Engineer: The target is sensory rhodopsin transducer, and the binder is an antibody Fv.

Target: MEAYGEKVWLIPDAYFPTYSSGRFPSHEAVCLLNTGERDANVELTLFFEEREPLTGFCVTCPAARTRHVRMDQLKSEEGHGIPAGVPYSILVQSDIPIVVQYSRMDTTQAEMALMTTMAYQGNGNGR

Starting design: VH: EVQLVQSGAEVKKPGESLKISCKGSGYTFTDSVIAWVRQMPGKGLEWMGMINLPYSFTRYSPSFQGQVTISADKSITTAYLQWSSLKASDTAMYYCARGDLFDPSLLDYWGQGTLVTVSS VL: DIVMTQTPLSSPVTLGQPASISCRSSQSLVYPFIRPRLSWLQQRPGQPPRLLIYKVTDRASGVPDRFSGSGAGTDFTLKISRVEAEDVGVYYCMQGRKLPYTFGGGTKVEIK

Predicted structure:
């Protein structure tokens, strides 16, 4: 049985805050759902306004599982972390179909802000 | 002016330990990578590994994994290459080089080299 | 590991004449959205290596425009349009596509 979802997903607006207030740290998550029978091998590519893309962020989402990728903990194969305090976009590519959600919690003020969205499907048919 | 200054030449015997240094100046040390490159006498260049300084994260070439230790002391802007037990085959010139954070293979500034001679 | 193969091993050149150095990778250096991580280094006699070219074509600061790089995929070339006495040394290509990063075997440029 084929996994539900798509192999390509796009998140145009991401931001990792440099500061947290109170006991809840600011953070972002890219949440992966794998409904398939084999592990999903997923690569994230980050796009910036004034820099060349940053590549090599590889994660695995096991068969029939979810994985919540903490962007503040993610490292590329070359040891680079996600740049804090810089707006960026995320391209998510998987070798099998998955479903992708993005969330961000901003605790830079006592009035916490939470945002969540489904990633945009990058169906190859539409370009 | 960006500079990488390495420790002086070393003459050692097999089995001895050694730690050589690479001090960076003229730039923000923690905004970079330091790579180590070996050049055996009369031979080409070999990438040994690197340390990503903002994260203190190391990567080694498989040929050098477990053979050397790469480390840094950010407070004195210095990276290190260390052997616990030298072999005669470790005789070589060792260079440090500064790598870009976004492309660690972009080695834009190089140290003067440290000649290590290991002989009985 | 990606093997980088340089030709020729030695390039004797008359002063003022061009030199061309080839570098071939065992795997494609193409990666979506970024230019290939292919660099050229110069090592003059008795000196450490020096960056000449990065991202296939871009000259490092202070590198004269007689040095140019080109190529794509697995085949890359460094050209020196008019060789000067100071250009004597060994030239290395280097790939940054996959860990471990690897160098070519080197090409010695010398004046005949």
């Amino acid at each position: 049985m084929e996994a539900y979802g798509e192999k390509v997903w796009l998140i145009p607006d991401a931001y990792f805050p440099t500061y947290s207030s109170g006991r809840f740290p600011s953070h972002e998550a890219v949440c992966l759902l794998n409904t398939g029978e084999r592990d999903a091998n997923v690569e994230l590519t980050l796009f910036f306004e004034e820099r060349e893309p940053l590549t090599g962020f590889c994660v695995t989402c096991p068969a029939a599982r979810t994985r919540h990728v903490r962007m503040d903990q993610l490292k590329s194969e070359e040891g680079h972390g996600i740049p804090a305090g810089v707006p960026y976009s995320i391209l998510v590519q998987s070798d099998i179909p998955i479903v992708v959600q993005y969330s961000r919690m901003d605790t830079t003020q006592a009035e916490m802000a939470l945002m969540t969205t489904m990633a945009y499907q990058g169906n190859g048919n539409g370009r | 002016e960006v500079q990488l200054v390495q420790s002086g030449a070393e003459v050692k015997k097999p089995g001895e330990s050694l730690k050589i240094s690479c001090k960076g100046s003229g730039y923000t040390f923690t905004d970079s990578v330091i790579a180590w490159v070996r050049q055996m006498p009369g031979k080409g260049l070999e990438w040994m590994g690197m340390i990503n300084l903002p994260y203190s994260f190391t990567r080694y070439s498989p040929s050098f994994q477990g053979q050397v230790t790469i480390s840094a002391d950010k407070s004195i802007t210095t990276a290190y290459l260390q052997w616990s037990s030298l072999k005669a085959s470790d005789t070589a010139m060792y260079y440090c080089a500064r790598g870009d954070l976004f492309d660690p293979s972009l080695l834009d500034y190089w140290g003067q080299g440290t000649l290590v001679t290991v002989s009985s | 590991d990606i093997v980088m193969t340089q030709t020729p091993l030695s390039s004797p050149v008359t002063l003022g004449q061009p030199a061309s150095i080839s570098c071939r990778s065992s795997q494609s250096l193409v990666y979506p959205f970024i230019r290939p991580r292919l660099s050229w280094l110069q090592q003059r006699p008795g000196q450490p290596p020096r960056l000449l070219i990065y991202k296939v074509t871009d000259r490092a600061s202070g590198v004269p425009d007689r040095f140019s790089g080109s190529g794509a995929g697995t085949d890359f070339t460094l050209k020196i349009s008019r060789v000067e006495a100071e250009d004597v040394g060994v030239y290395y290509c280097m790939q940054g596509r996959k860990l471990p990063y690897t160098f070519g075997g080197g090409t010695k440029v010398e004046i005949k």

Where is the site?

Analyst: It lies mainly on two target loops, R51 to T55 and K75 to P83, beside strand residues F47 and L91. Numbering is sequential along each chain, not by an antibody scheme. All structures and outcomes here are computed predictions, untested by experiment.

Engineer: What does light-chain K55R do?

Analyst: The lysine, in CDR-L2, forms a salt bridge with target E52. Predicted binding is essentially unchanged, so the starting design remains the reference, the best so far. Arginine keeps the charge and the bridge, although light-chain I34 and R35 lose their contacts with E52.

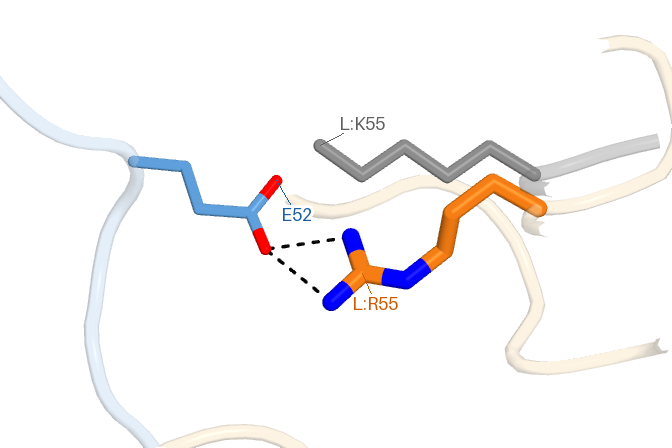
Light-chain K55R beside target E52, with the old side chain gray, the new one orange and target residues blue. Throughout, dashed lines are the polar contacts of just the one model drawn; some don't hold up in repeat predictions, and the text doesn't count them.

Engineer: And light-chain R37G?

Analyst: This CDR-L1 arginine makes a salt bridge with target E78. Predicted affinity falls sharply. The mutant cannot be placed reliably on the target; losing the charge pair is a plausible cause.

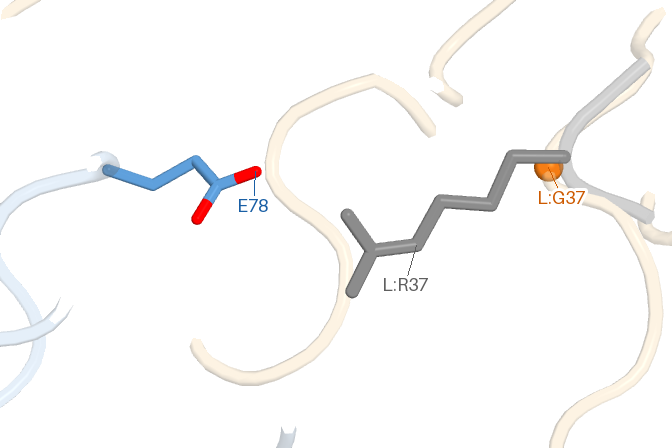
Light-chain R37G with target E78.

Engineer: What about light-chain F33Q together with K55Y?

Analyst: F33 rests against target F47, P53 and L91, while K55 pairs with target E52. The combination is predicted to impair binding severely, leaving no trustworthy pose. Removing both a hydrophobic contact and a charge may explain it, but their shares cannot be separated.

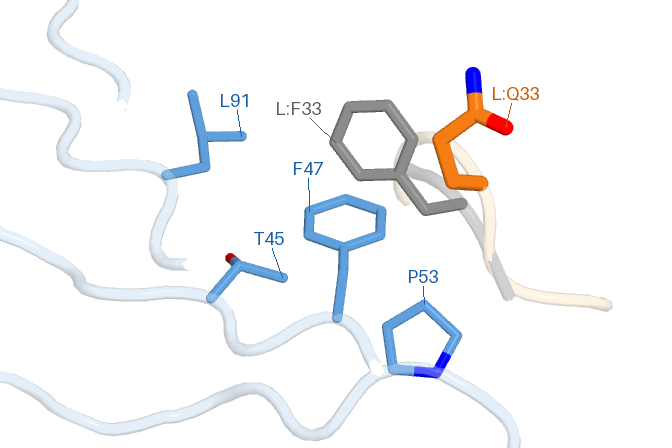
Light-chain F33Q with target T45, F47, P53 and L91.

Engineer: How does light-chain Y31R fare?

Analyst: The CDR-L1 tyrosine hydrogen-bonds to target E43 and lies against T55. Predicted affinity rises, and this mutant becomes the reference. Arginine hydrogen-bonds to target T55. Its charge may suit the acidic surroundings, though no new salt bridge appears.

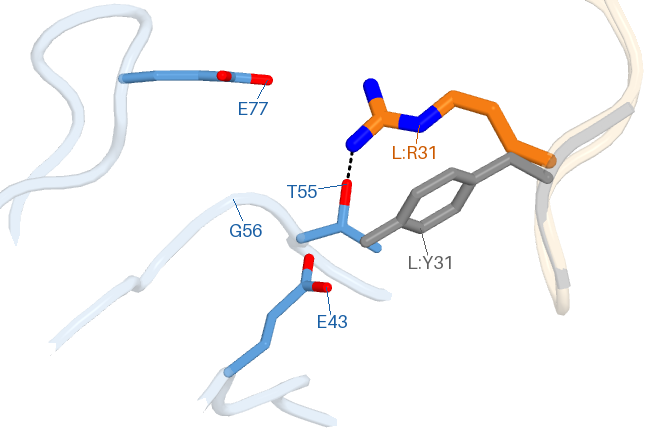
Light-chain Y31R with target E43, T55, G56 and E77.

Engineer: Suppose heavy-chain Y55K is paired with light-chain Y101H.

Analyst: Y55, in CDR-H2, covers target K75, H80 and G81 and hydrogen-bonds to the G81 backbone. Y101, in CDR-L3, hydrogen-bonds to target E78. The modelled interface deteriorates. Lysine reaches the target D72 backbone instead, histidine finds no stable partner, and heavy-chain R59 ends up near the like-charged target K75. Either lost tyrosine could be responsible.

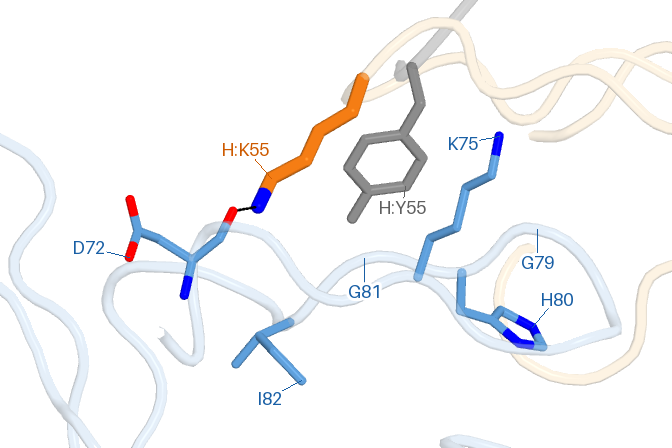
Heavy-chain Y55K with target D72, K75, H80 and G81.

Engineer: And heavy-chain Y55V with L101T?

Analyst: Y55 has those same contacts, and L101, in CDR-H3, leans on target H80. Predicted binding is reduced. Threonine makes a backbone hydrogen bond to H80, but valine only grazes target G79. It may be too short to cover the loop, although neither mutation is isolated here.

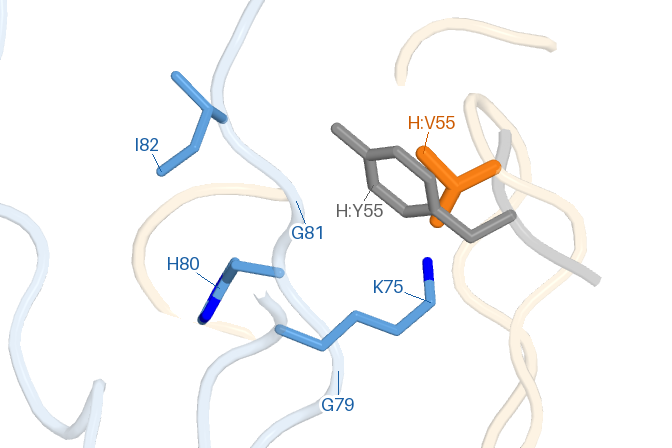
Heavy-chain Y55V with target K75, G79, H80 and G81.

Engineer: What happens with heavy-chain N52Y?

Analyst: In the reference, this CDR-H2 asparagine just brushes target E78, G79 and H80. Predicted affinity is lower. Tyrosine settles against G79 and H80, but heavy-chain Y55 loses its H80 contact and G81 hydrogen bond, and heavy-chain M50 leaves E78. The ring probably crowds its neighbours.

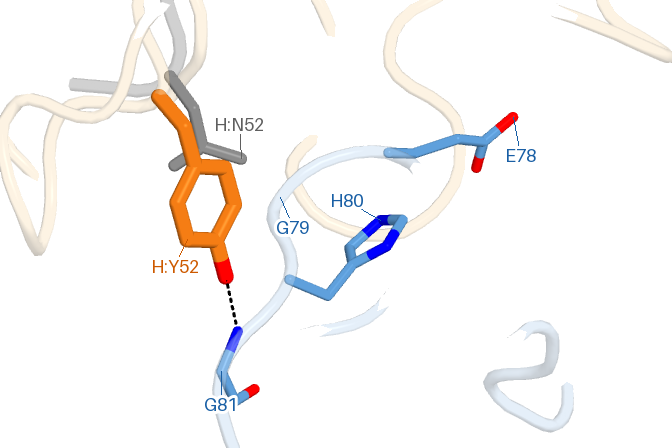
Heavy-chain N52Y with target E78 through G81.

Engineer: What about light-chain R37A?

Analyst: The arginine still pairs with target E78. Predicted binding is greatly reduced, and no dependable pose emerges. Since alanine fares like glycine, the missing arginine side chain is a likelier cause than glycine's flexibility.

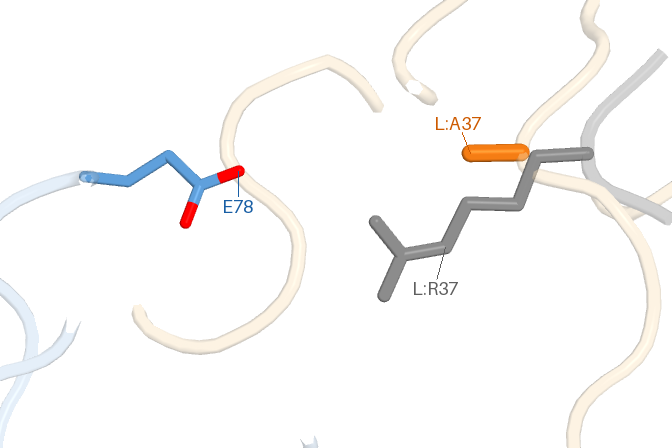
Light-chain R37A with target E78.

Engineer: And heavy-chain F57N?

Analyst: The CDR-H2 phenylalanine sits against target E78 and G79. The modelled interface improves, so F57N joins light-chain Y31R in the reference. Asparagine stays against G79 and hydrogen-bonds to its backbone. Heavy-chain Y55 gains a hydrogen bond to target H80, while heavy-chain R59 gains one to the target S76 backbone and meets E78. A small amide seems to suit the accessible backbone around a glycine.

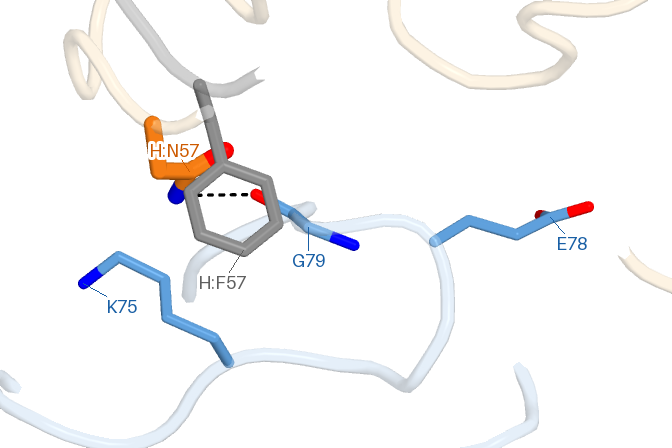
Heavy-chain F57N with target K75, E78 and G79.

Engineer: How about light-chain L99Y?

Analyst: This CDR-L3 leucine lies against target E78. Predicted affinity falls steeply. With no reliable pose, contacts cannot explain why, but tyrosine may be too bulky for the space around E78.

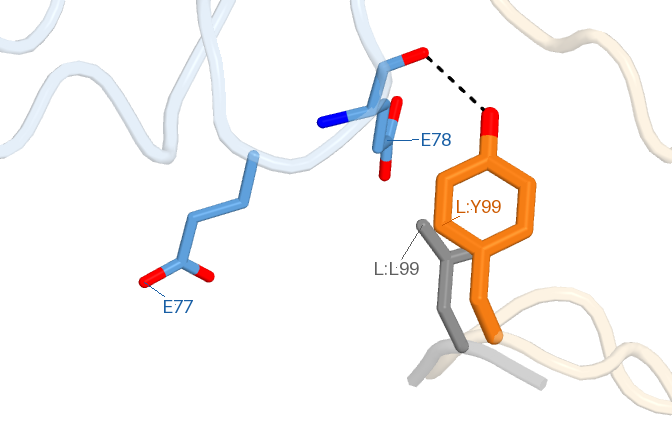
Light-chain L99Y with target E77 and E78.

Engineer: What does heavy-chain Y55W do?

Analyst: The tyrosine now covers target K75, H80 and G81, hydrogen-bonding to the latter two. Predicted affinity stays about level, and the reference stands. Tryptophan covers the same residues without those bonds, suggesting that a broad aromatic face can do the job without a hydroxyl.

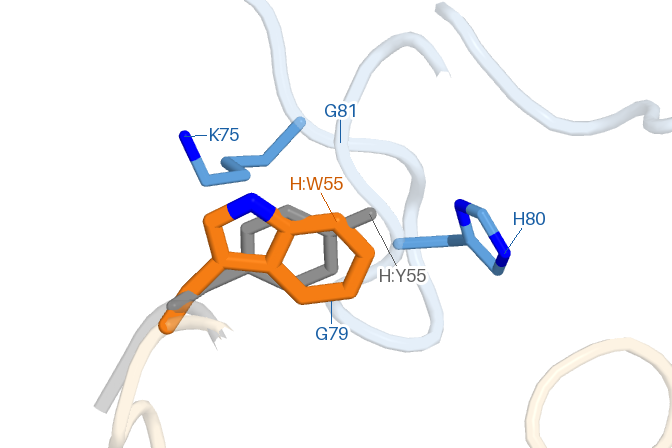
Heavy-chain Y55W with target K75, G79, H80 and G81.

Engineer: And heavy-chain R59N plus F102D?

Analyst: R59 hydrogen-bonds to the target backbone at S76 and E77 and touches E78. F102, in CDR-H3, nestles among target F48, R51, L54 and H80. Together the mutations are predicted to impair binding. Asparagine keeps only the E77 bond. Aspartate forms a salt bridge with R51, touches L54 and hydrogen-bonds to H80, while heavy-chain Y55 and N57 lose their bonds to target H80 and G79. The new polar contacts apparently fail to repay these losses, though neither mutation can be singled out.

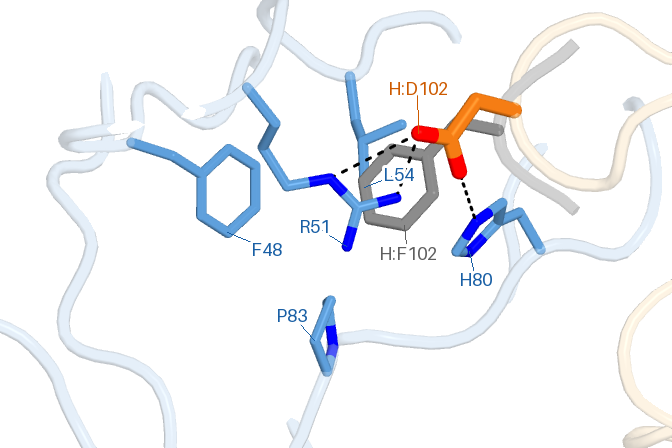
Heavy-chain F102D with target F48, R51, L54, H80 and P83.

Engineer: What about heavy-chain L101T with light-chain R35N?

Analyst: L101 contacts target H80, and R35 hydrogen-bonds through its backbone to target E52. Predicted binding is roughly unchanged, and neither mutation is kept. Both new residues only skim those partners, so these contacts seem dispensable. That hints that heavy-chain Y55V was the costlier half of the earlier pair.

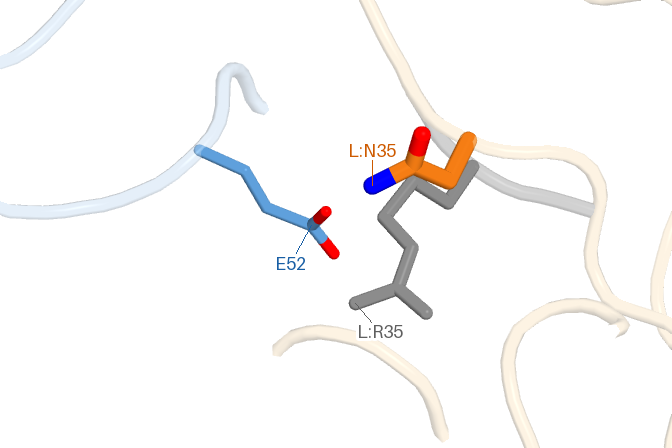
Light-chain R35N with target E52.

Engineer: And heavy-chain N52L with Y55W?

Analyst: N52 now hydrogen-bonds to the target E78 backbone, and Y55 still covers target K75, H80 and G81. Predicted affinity is higher, making this mutant the reference. Leucine fits against target G79 and H80, while tryptophan spreads across H80 to P83 and hydrogen-bonds to the I82 backbone. Among other shifts, heavy-chain D100 gains a salt bridge with target R51, and heavy-chain M50 and P104 leave E78.

Y55W alone makes little difference, so the gain may come from leucine or from the pairing. Leucine perhaps adds packing without the crowding suspected for tyrosine.

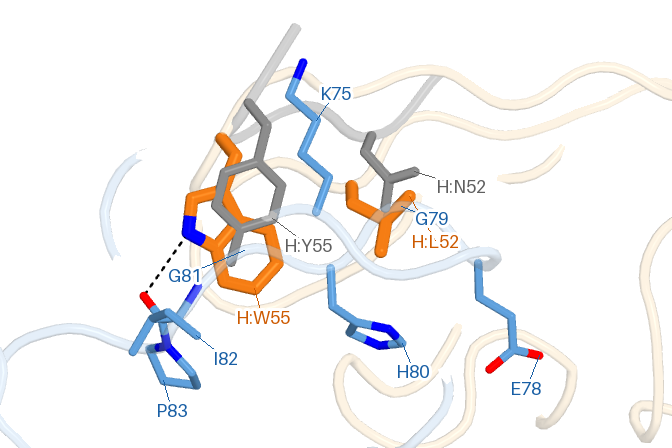
Heavy-chain Y55W and N52L with target K75 and E78 through P83.

Engineer: Which design comes out best overall?

Analyst: That one, carrying light-chain Y31R and heavy-chain N52L, Y55W and F57N. Its predicted binding is greatly improved over the start, and its interface is modelled with confidence.

Final design: VH: EVQLVQSGAEVKKPGESLKISCKGSGYTFTDSVIAWVRQMPGKGLEWMGMILLPWSNTRYSPSFQGQVTISADKSITTAYLQWSSLKASDTAMYYCARGDLFDPSLLDYWGQGTLVTVSS VL: DIVMTQTPLSSPVTLGQPASISCRSSQSLVRPFIRPRLSWLQQRPGQPPRLLIYKVTDRASGVPDRFSGSGAGTDFTLKISRVEAEDVGVYYCMQGRKLPYTFGGGTKVEIK

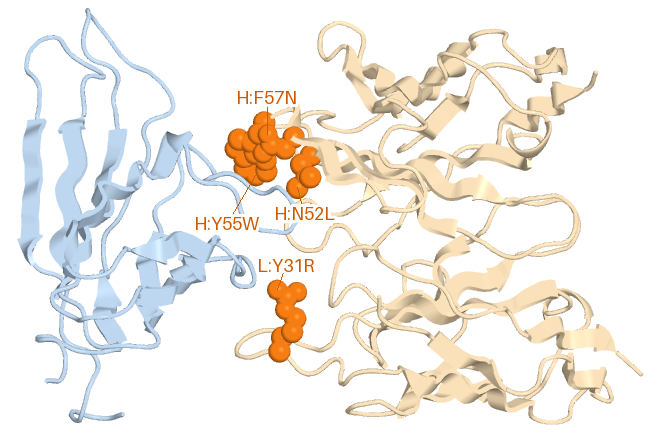
The final complex, with the target pale blue, the binder pale orange and side chains that differ from the start as orange spheres.

Engineer: So what does this target want from a binder?

Analyst: The predictions favor surrounding target E78 with light-chain R37 for charge, L99 for packing and Y101 for a hydrogen bond. Elsewhere on the light chain, they favor arginine at 31, probably with a positive residue at 55 facing target E52 and phenylalanine at 33 against target F47 and L91.

On the heavy chain, they favor leucine at 52 paired with tryptophan at 55 over the target's G79 to P83 stretch, N57 and R59 bonding to target backbone, and F102 against target F48 and L54. Support for light-chain F33 and Y101 and heavy-chain R59 and F102 comes only from double mutants.

Above all, the predictions argue against shortening light-chain R37 or putting tyrosine at light-chain 99. They also disfavor tyrosine at heavy-chain 52 and, less certainly, losing the aromatic ring at heavy-chain 55.